Substitutions in a minibinder against a DUF596 protein

The target is a DUF596 domain-containing protein from Enterobacterales: MLTNEEYKEITGAAELQALDSLWAYSIPDNRSPENFSFSERKEVFFYLLEKLLQEGRIRLAKNGVFLEGKLKEQVEMLRSRFPKNEIEMNDGAWFFYDRCPGGAVWFLPGRPPEWT

The starting binder, which is the first parent, is: RRRRLSAEEVKRRKEKLLAVLEEALREARGDEEPVDVEALLASEDPGVKDPNVREKIRKFKKQIKRFEEELREAQ

Co-folded model of the target and the binder:
Amino acid sequence: MLTNEEYKEITGAAELQALDSLWAYSIPDNRSPENFSFSERKEVFFYLLEKLLQEGRIRLAKNGVFLEGKLKEQVEMLRSRFPKNEIEMNDGAWFFYDRCPGGAVWFLPGRPPEWT
Amino acid sequence: RRRRLSAEEVKRRKEKLLAVLEEALREARGDEEPVDVEALLASEDPGVKDPNVREKIRKFKKQIKRFEEELREAQ
């Protein structure tokens, strides 16, 4: 999917930000936007999201409450509700809709959790 | 080093989020009048009681202020 270097670069750029930023950066360095589909970006986004969750760098939360359940269940909930196309994604604004089941809370060493 | 969005893209994303915030407030208040979002962003009181709407406003304010910060840094 992505190299470790791309993972570090993208997640470093999105660090401490809401998931709309992670979405915006979800493209490999060697791809051009005109040749990179919504479906391909979605798979990059979920690869990054799962890895961030697995590493404990983020947790998902809604309305101030951490999502419950296993990591795979939380990811599947987000995947099942995810926009079908860029119109529904609305340039990332979808992540702020009530329909989005969770947003990022970042856990960095030496800092309190960052609630986006 | 670090990926950055262009100033044009940051402005576009900020505008989209402001529109979503404005619509959410109009729905919560039941008003047909446009909301002065810039005044709302400057105020500490969102003017609504619903805790879910209040939390949404807080999240929107935080992200919009981050976009404004990014725009300042790009200049």
């Amino acid at each position: 999917m992505l190299t470790n270097e791309e993972y570090k670069e993208i997640t470093g750029a999105a660090e401490l930000q809401a998931l709309d930023s992670l979405w915006a950066y979800s493209i490999p360095d060697n791809r051009s936007p005109e040749n990179f589909s919504f479906s391909e970006r979605k798979e990059v986004f979920f690869y990054l999201l799962e890895k961030l969750l697995q590493e404990g760098r983020i947790r998902l939360a809604k309305n101030g409450v951490f999502l419950e359940g296993k990591l795979k269940e939380q990811v599947e909930m987000l995947r099942s509700r995810f926009p079908k196309n860029e119109i529904e994604m609305n340039d990332g604004a979808w992540f702020f809709y009530d329909r989005c089941p969770g947003g990022a809370v970042w856990f960095l060493p030496g800092r309190p959790p960052e609630w986006t | 080093r670090r990926r950055r969005l262009s100033a044009e893209e940051v402005k576009r994303r900020k505008e989209k989020l402001l529109a979503v915030l404005e619509e959410a407030l109009r729905e919560a208040r039941g008003d047909e009048e446009p909301v002065d979002v810039e005044a709302l962003l400057a105020s500490e009181d969102p003017g609504v009681k619903d805790p879910n709407v209040r939390e949404k406003i807080r999240k929107f304010k935080k992200q919009i202020k981050r976009f404004e910060e990014e725009l300042r840094e790009a200049q």

All structures and binding effects here are computed, not measured.

1. The variant with R3I, L17V, V20I and Q63M will presumably bind more weakly than the parent. In the binder's N-terminal loop, isoleucine cannot keep R3's salt bridge to target D29 or its hydrogen bonds to the backbone of target Y25 and I27. On helix 1, V17 loses target F96. Either loss could contribute, and the parent stays.

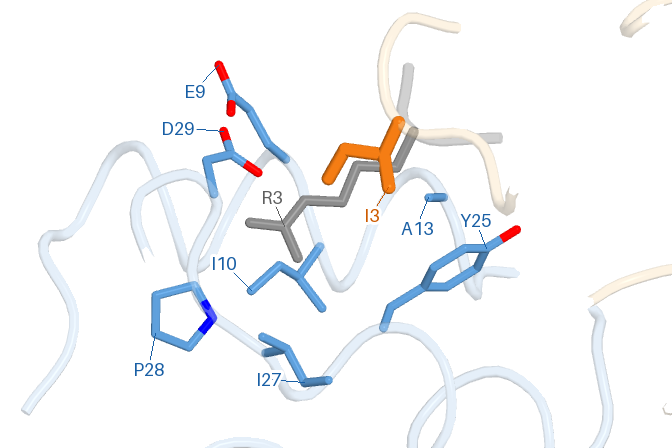
R3I near target Y25, I27 and D29, with the old side chain gray, the new one orange and target residues blue. Here and below, any dashes link polar atoms that lie close in one sampled model; some don't hold up in repeat predictions, and the text doesn't count them.

2. Combining K16L, E55K, F60W and E70Q is likely a wash, so the parent remains. L16 still touches target D91 but gives up the salt bridge to it and the hydrogen bond to target N90. On helix 3, W60 keeps contact with target F96, and Q70 gains a hydrogen bond to target Q17. Gains may be masking losses.

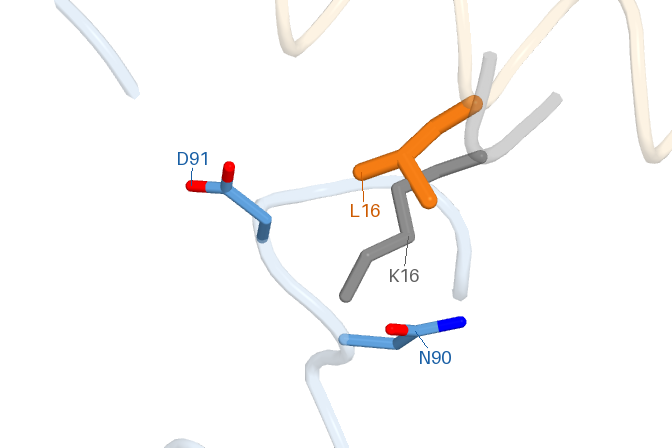
K16L beside target N90 and D91.

3. In the model, R13E renders the binder far less sticky toward the target, and no reliable bound pose emerges. The parent's R13, on helix 1, forms a salt bridge with target D20 and rests against target A24. Glutamate probably turns that attraction into repulsion, and it is dropped.

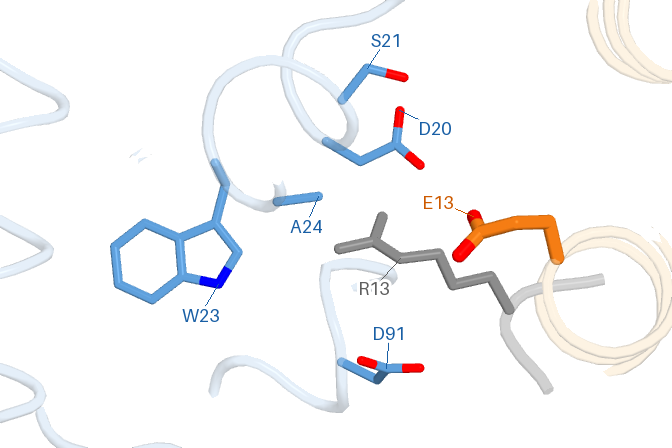
R13E with target D20, A24 and D91.

4. For A24Y, the predicted outcome is a large gain of affinity. Neither side chain at this helix 1 position touches the target steadily, so direct contact does not explain it. Elsewhere, binder L17 gains target A93 and binder K56 bonds to the backbone of target F96, while some other helix 3 contacts lapse. The effect may be indirect. This variant becomes the parent.

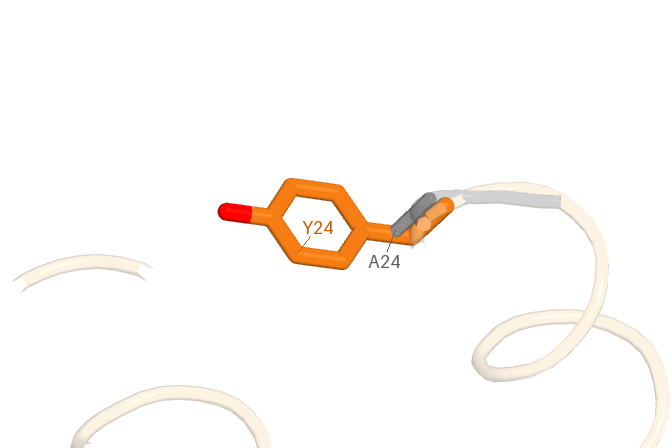
A24Y, with no target residue close enough to be drawn.

5. After R3P, R12M, K16M and K62F, the predicted affinity is lower. The binder loses its salt bridges from R3 to target E9 and D29, from R12 and K16 to target D91, and from K62 to target E114. M16 finds nonpolar contacts with target A93 and F96, but the pose shifts, and these apparently cannot replace the charge pairs. The parent stays.

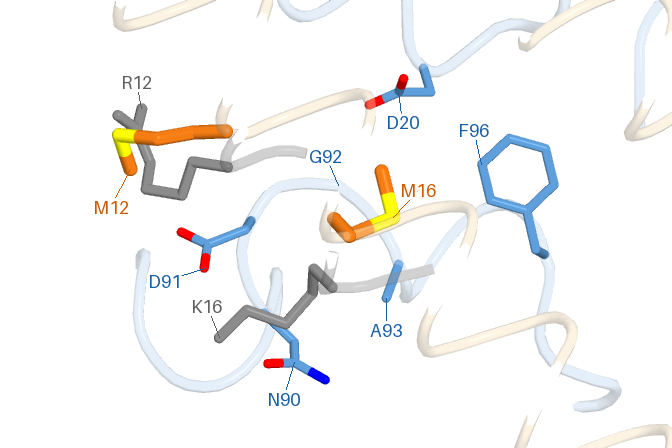
K16M and R12M near target N90, D91, A93 and F96.

6. Put simply, Q63A is expected to leave the binder sticking about as before. Alanine on helix 3 still touches target F96 but cannot hydrogen bond to target D20 and S21. Binder R66 takes up both partners, which may compensate. The parent keeps Q63.

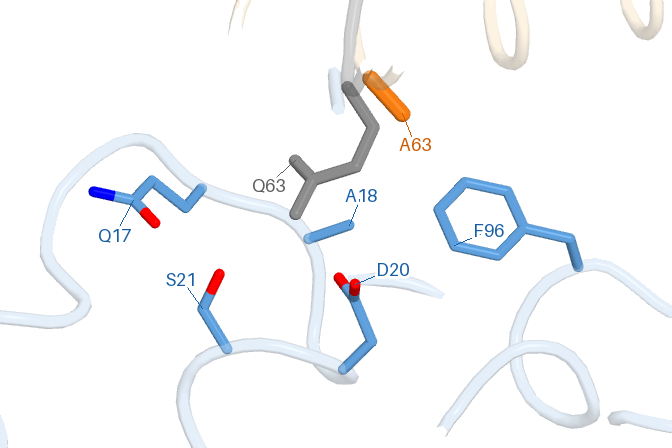
Q63A with target D20, S21 and F96.

7. The K59R variant will presumably bind on par with the parent. Arginine preserves this helix 3 position's hydrogen bond to the backbone of target T116 and leans against target F96 and T116, while binder Q63 loses its bond to target S21. Either basic side chain seems adequate, and K59 stays for now.

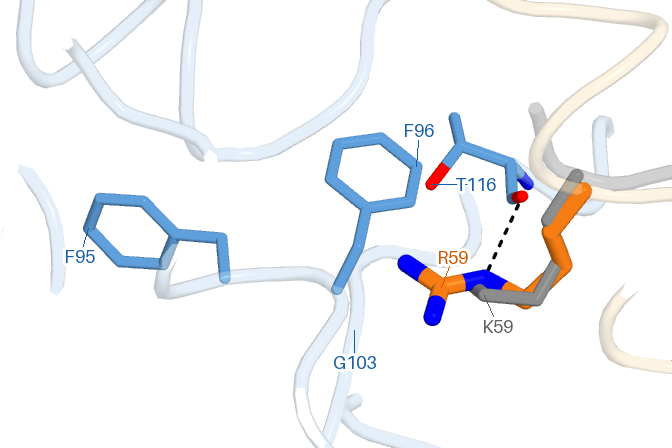
K59R beside target F96 and T116.

8. Q63H is likely neutral and is not adopted. Histidine keeps contact with target F96 but exchanges the hydrogen bonds to target D20 and S21 for one to the backbone of target T116. As with alanine, glutamine's particular bonds appear dispensable.

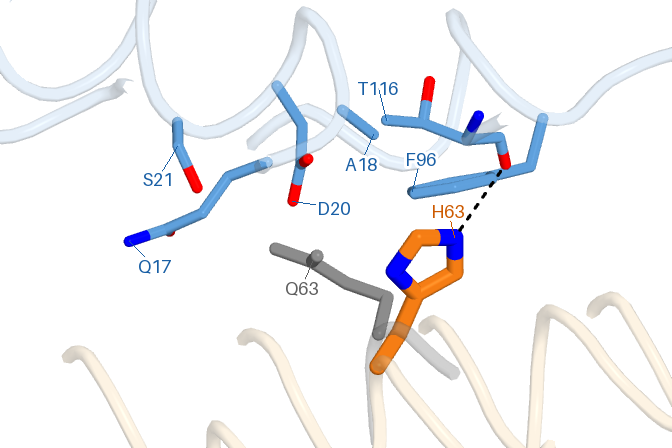
Q63H among target D20, S21, F96 and T116.

9. Together, L5Y, R13Y, R58A and K62R render the modelled binder much less sticky. Y13 loses contact with target A24 and a hydrogen bond to the backbone of target D91. Y5 loses target Y25, A58 loses the backbone of target W115, and R62 no longer pairs with target E114. The pose shifts. Removing R13's charge from an acidic neighborhood is a plausible cause, though not isolated here. The parent stays.

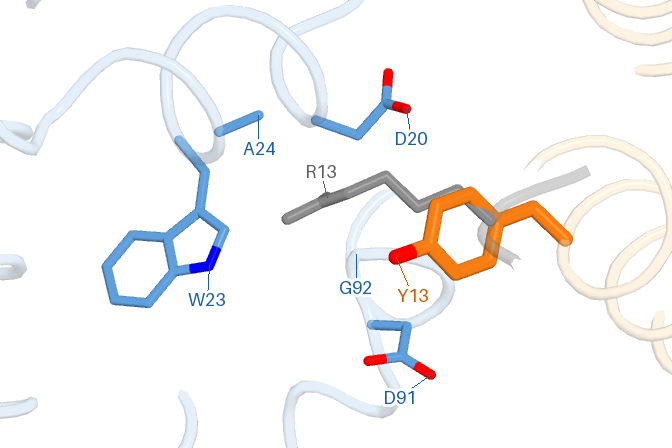
R13Y with target D20, A24 and D91.

10. For L5F, R13V, K16F and R58Q, the predicted outcome is a large loss of affinity, with no dependable pose. Nonpolar side chains replace binder R13 and K16, which both contact target D91 in the parent. This probably leaves the acidic patch poorly matched, although the other substitutions may share the blame. None is kept.

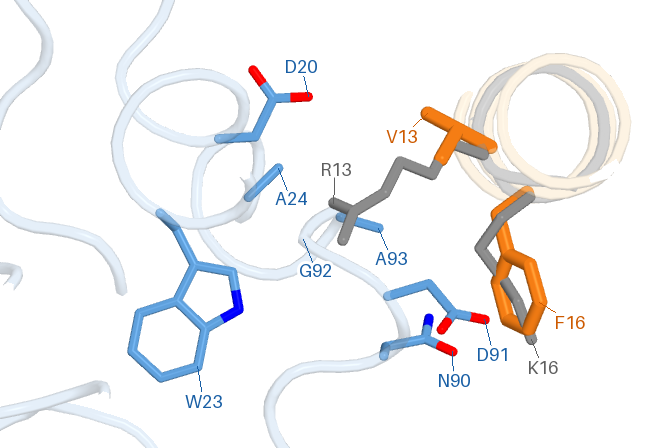
K16F and R13V, laid onto the parent's pose, near target D20, N90 and D91.

11. After E70I, the computed affinity is about the same. Binder E70, on helix 3, only grazes target Q17 and Y25, and isoleucine makes no lasting contact. This peripheral position seems to contribute little, and the parent is unchanged.

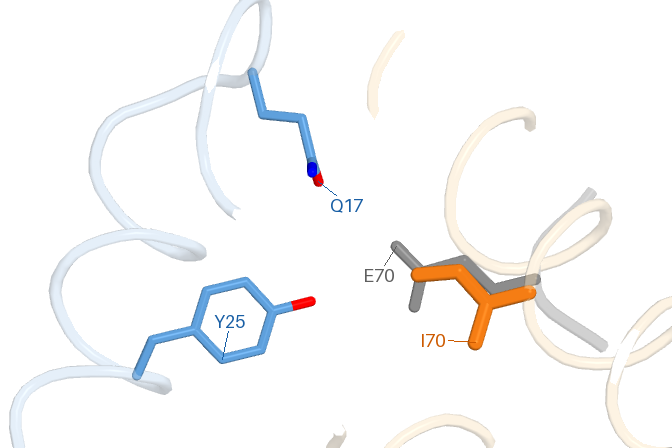
E70I near target Q17 and Y25.

12. L17V should, by prediction, leave the binder sticking about as tightly as before. The shorter valine loses target A93 but, in this parent, still reaches target F96, and binder V20 now touches that ring too. A smaller hydrophobic side chain seems sufficient, though L17 is retained.

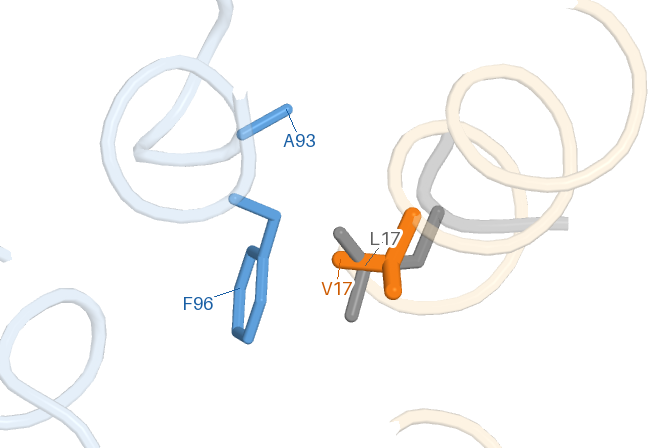
L17V with target A93 and F96.

13. The K16M variant will presumably bind far more weakly than the parent. Methionine has roughly lysine's length without its charged tip, and it trades the hydrogen bond to target N90 and the salt bridge to target D91 for contact with target A93. Those polar links probably matter, although K16L lost them without a net penalty in variant 2, alongside other substitutions in an earlier parent. K16 stays.

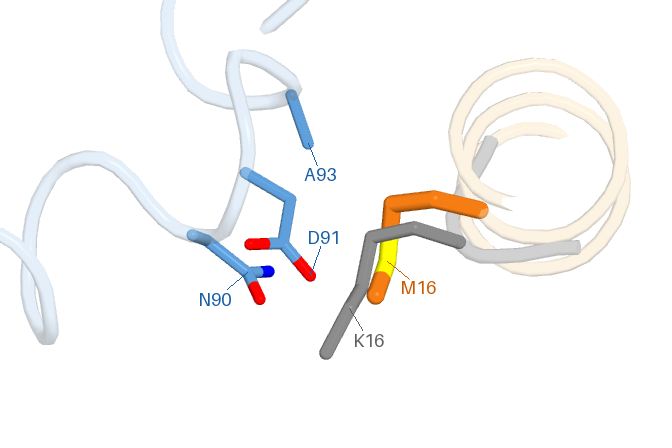
K16M with target N90, D91 and A93.

14. R12K is likely a wash. Lysine preserves the salt bridge from helix 1 to target D91, suggesting that positive charge counts for more here than arginine's shape. The parent keeps R12.

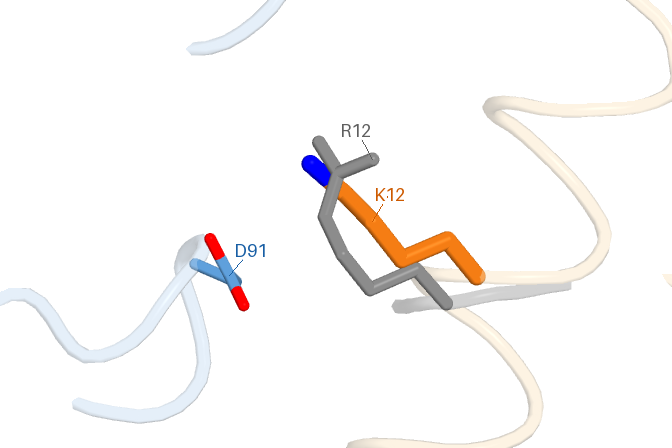
R12K beside target D91.

15. In the model, V20L renders the binder less sticky. Leucine keeps this helix 1 position's contact with target Y97 and adds target F96, but binder K56 and K59 lose their hydrogen bonds to the target backbone. The extra bulk may disturb how neighboring helix 3 sits, so more contact need not help. V20 stays.

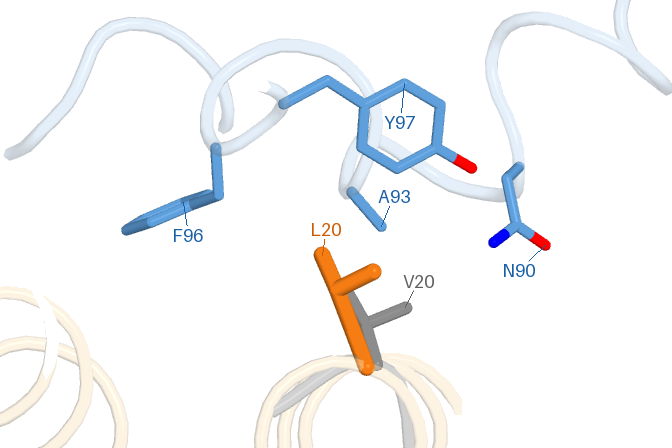
V20L with target F96 and Y97.

16. For R3K, K59R, F60I and F67L, the predicted outcome is a gain of affinity. K3 keeps the salt bridge to target D29 and the hydrogen bond to the backbone of target I27, but lets go of target E9. R59 and I60 both lie against target F96, while L67 makes no steady contact. Binder Y24 now bonds to the backbone of target F96, and binder R13 to target S21. K59R alone looked neutral, and no single substitution can be credited. All four are carried forward.

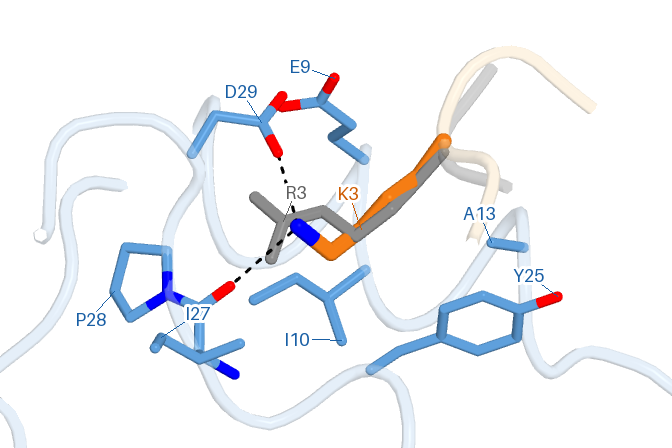
R3K near target E9, I10, Y25, I27 and D29.

The best design carries R3K, A24Y, K59R, F60I and F67L and is predicted to bind far better than the starting binder: RRKRLSAEEVKRRKEKLLAVLEEYLREARGDEEPVDVEALLASEDPGVKDPNVREKIRRIKKQIKRLEEELREAQ

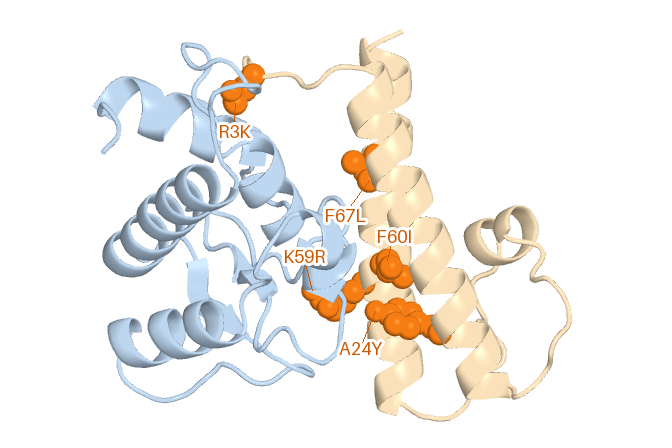
The final complex, with the target pale blue, the binder pale orange and the side chains that differ from the start as orange spheres.

Against this target, the predictions favor positive charges arranged around a hydrophobic contact. On helix 1, they favor R13 near target D20, K16 at target N90 and D91, and either arginine or lysine at position 12, also facing D91. A basic residue at binder position 3 pairs with target D29, while binder K56 and K62 meet target D98 and E114, though none of these pairs is tested alone.

Around target F96 and Y97, the predictions favor nonpolar side chains of modest size: leucine or valine at binder position 17, valine at 20 and, in the final combination, isoleucine at 60. Tyrosine at binder position 24 gives the largest predicted gain, for reasons that remain unclear. Binder positions 63 and 70 tolerate change, and 59 accepts either basic residue.

The predictions argue against replacing binder R13, especially with an acid, against methionine at 16 or leucine at 20, and against exchanging several salt bridges for nonpolar contact at once.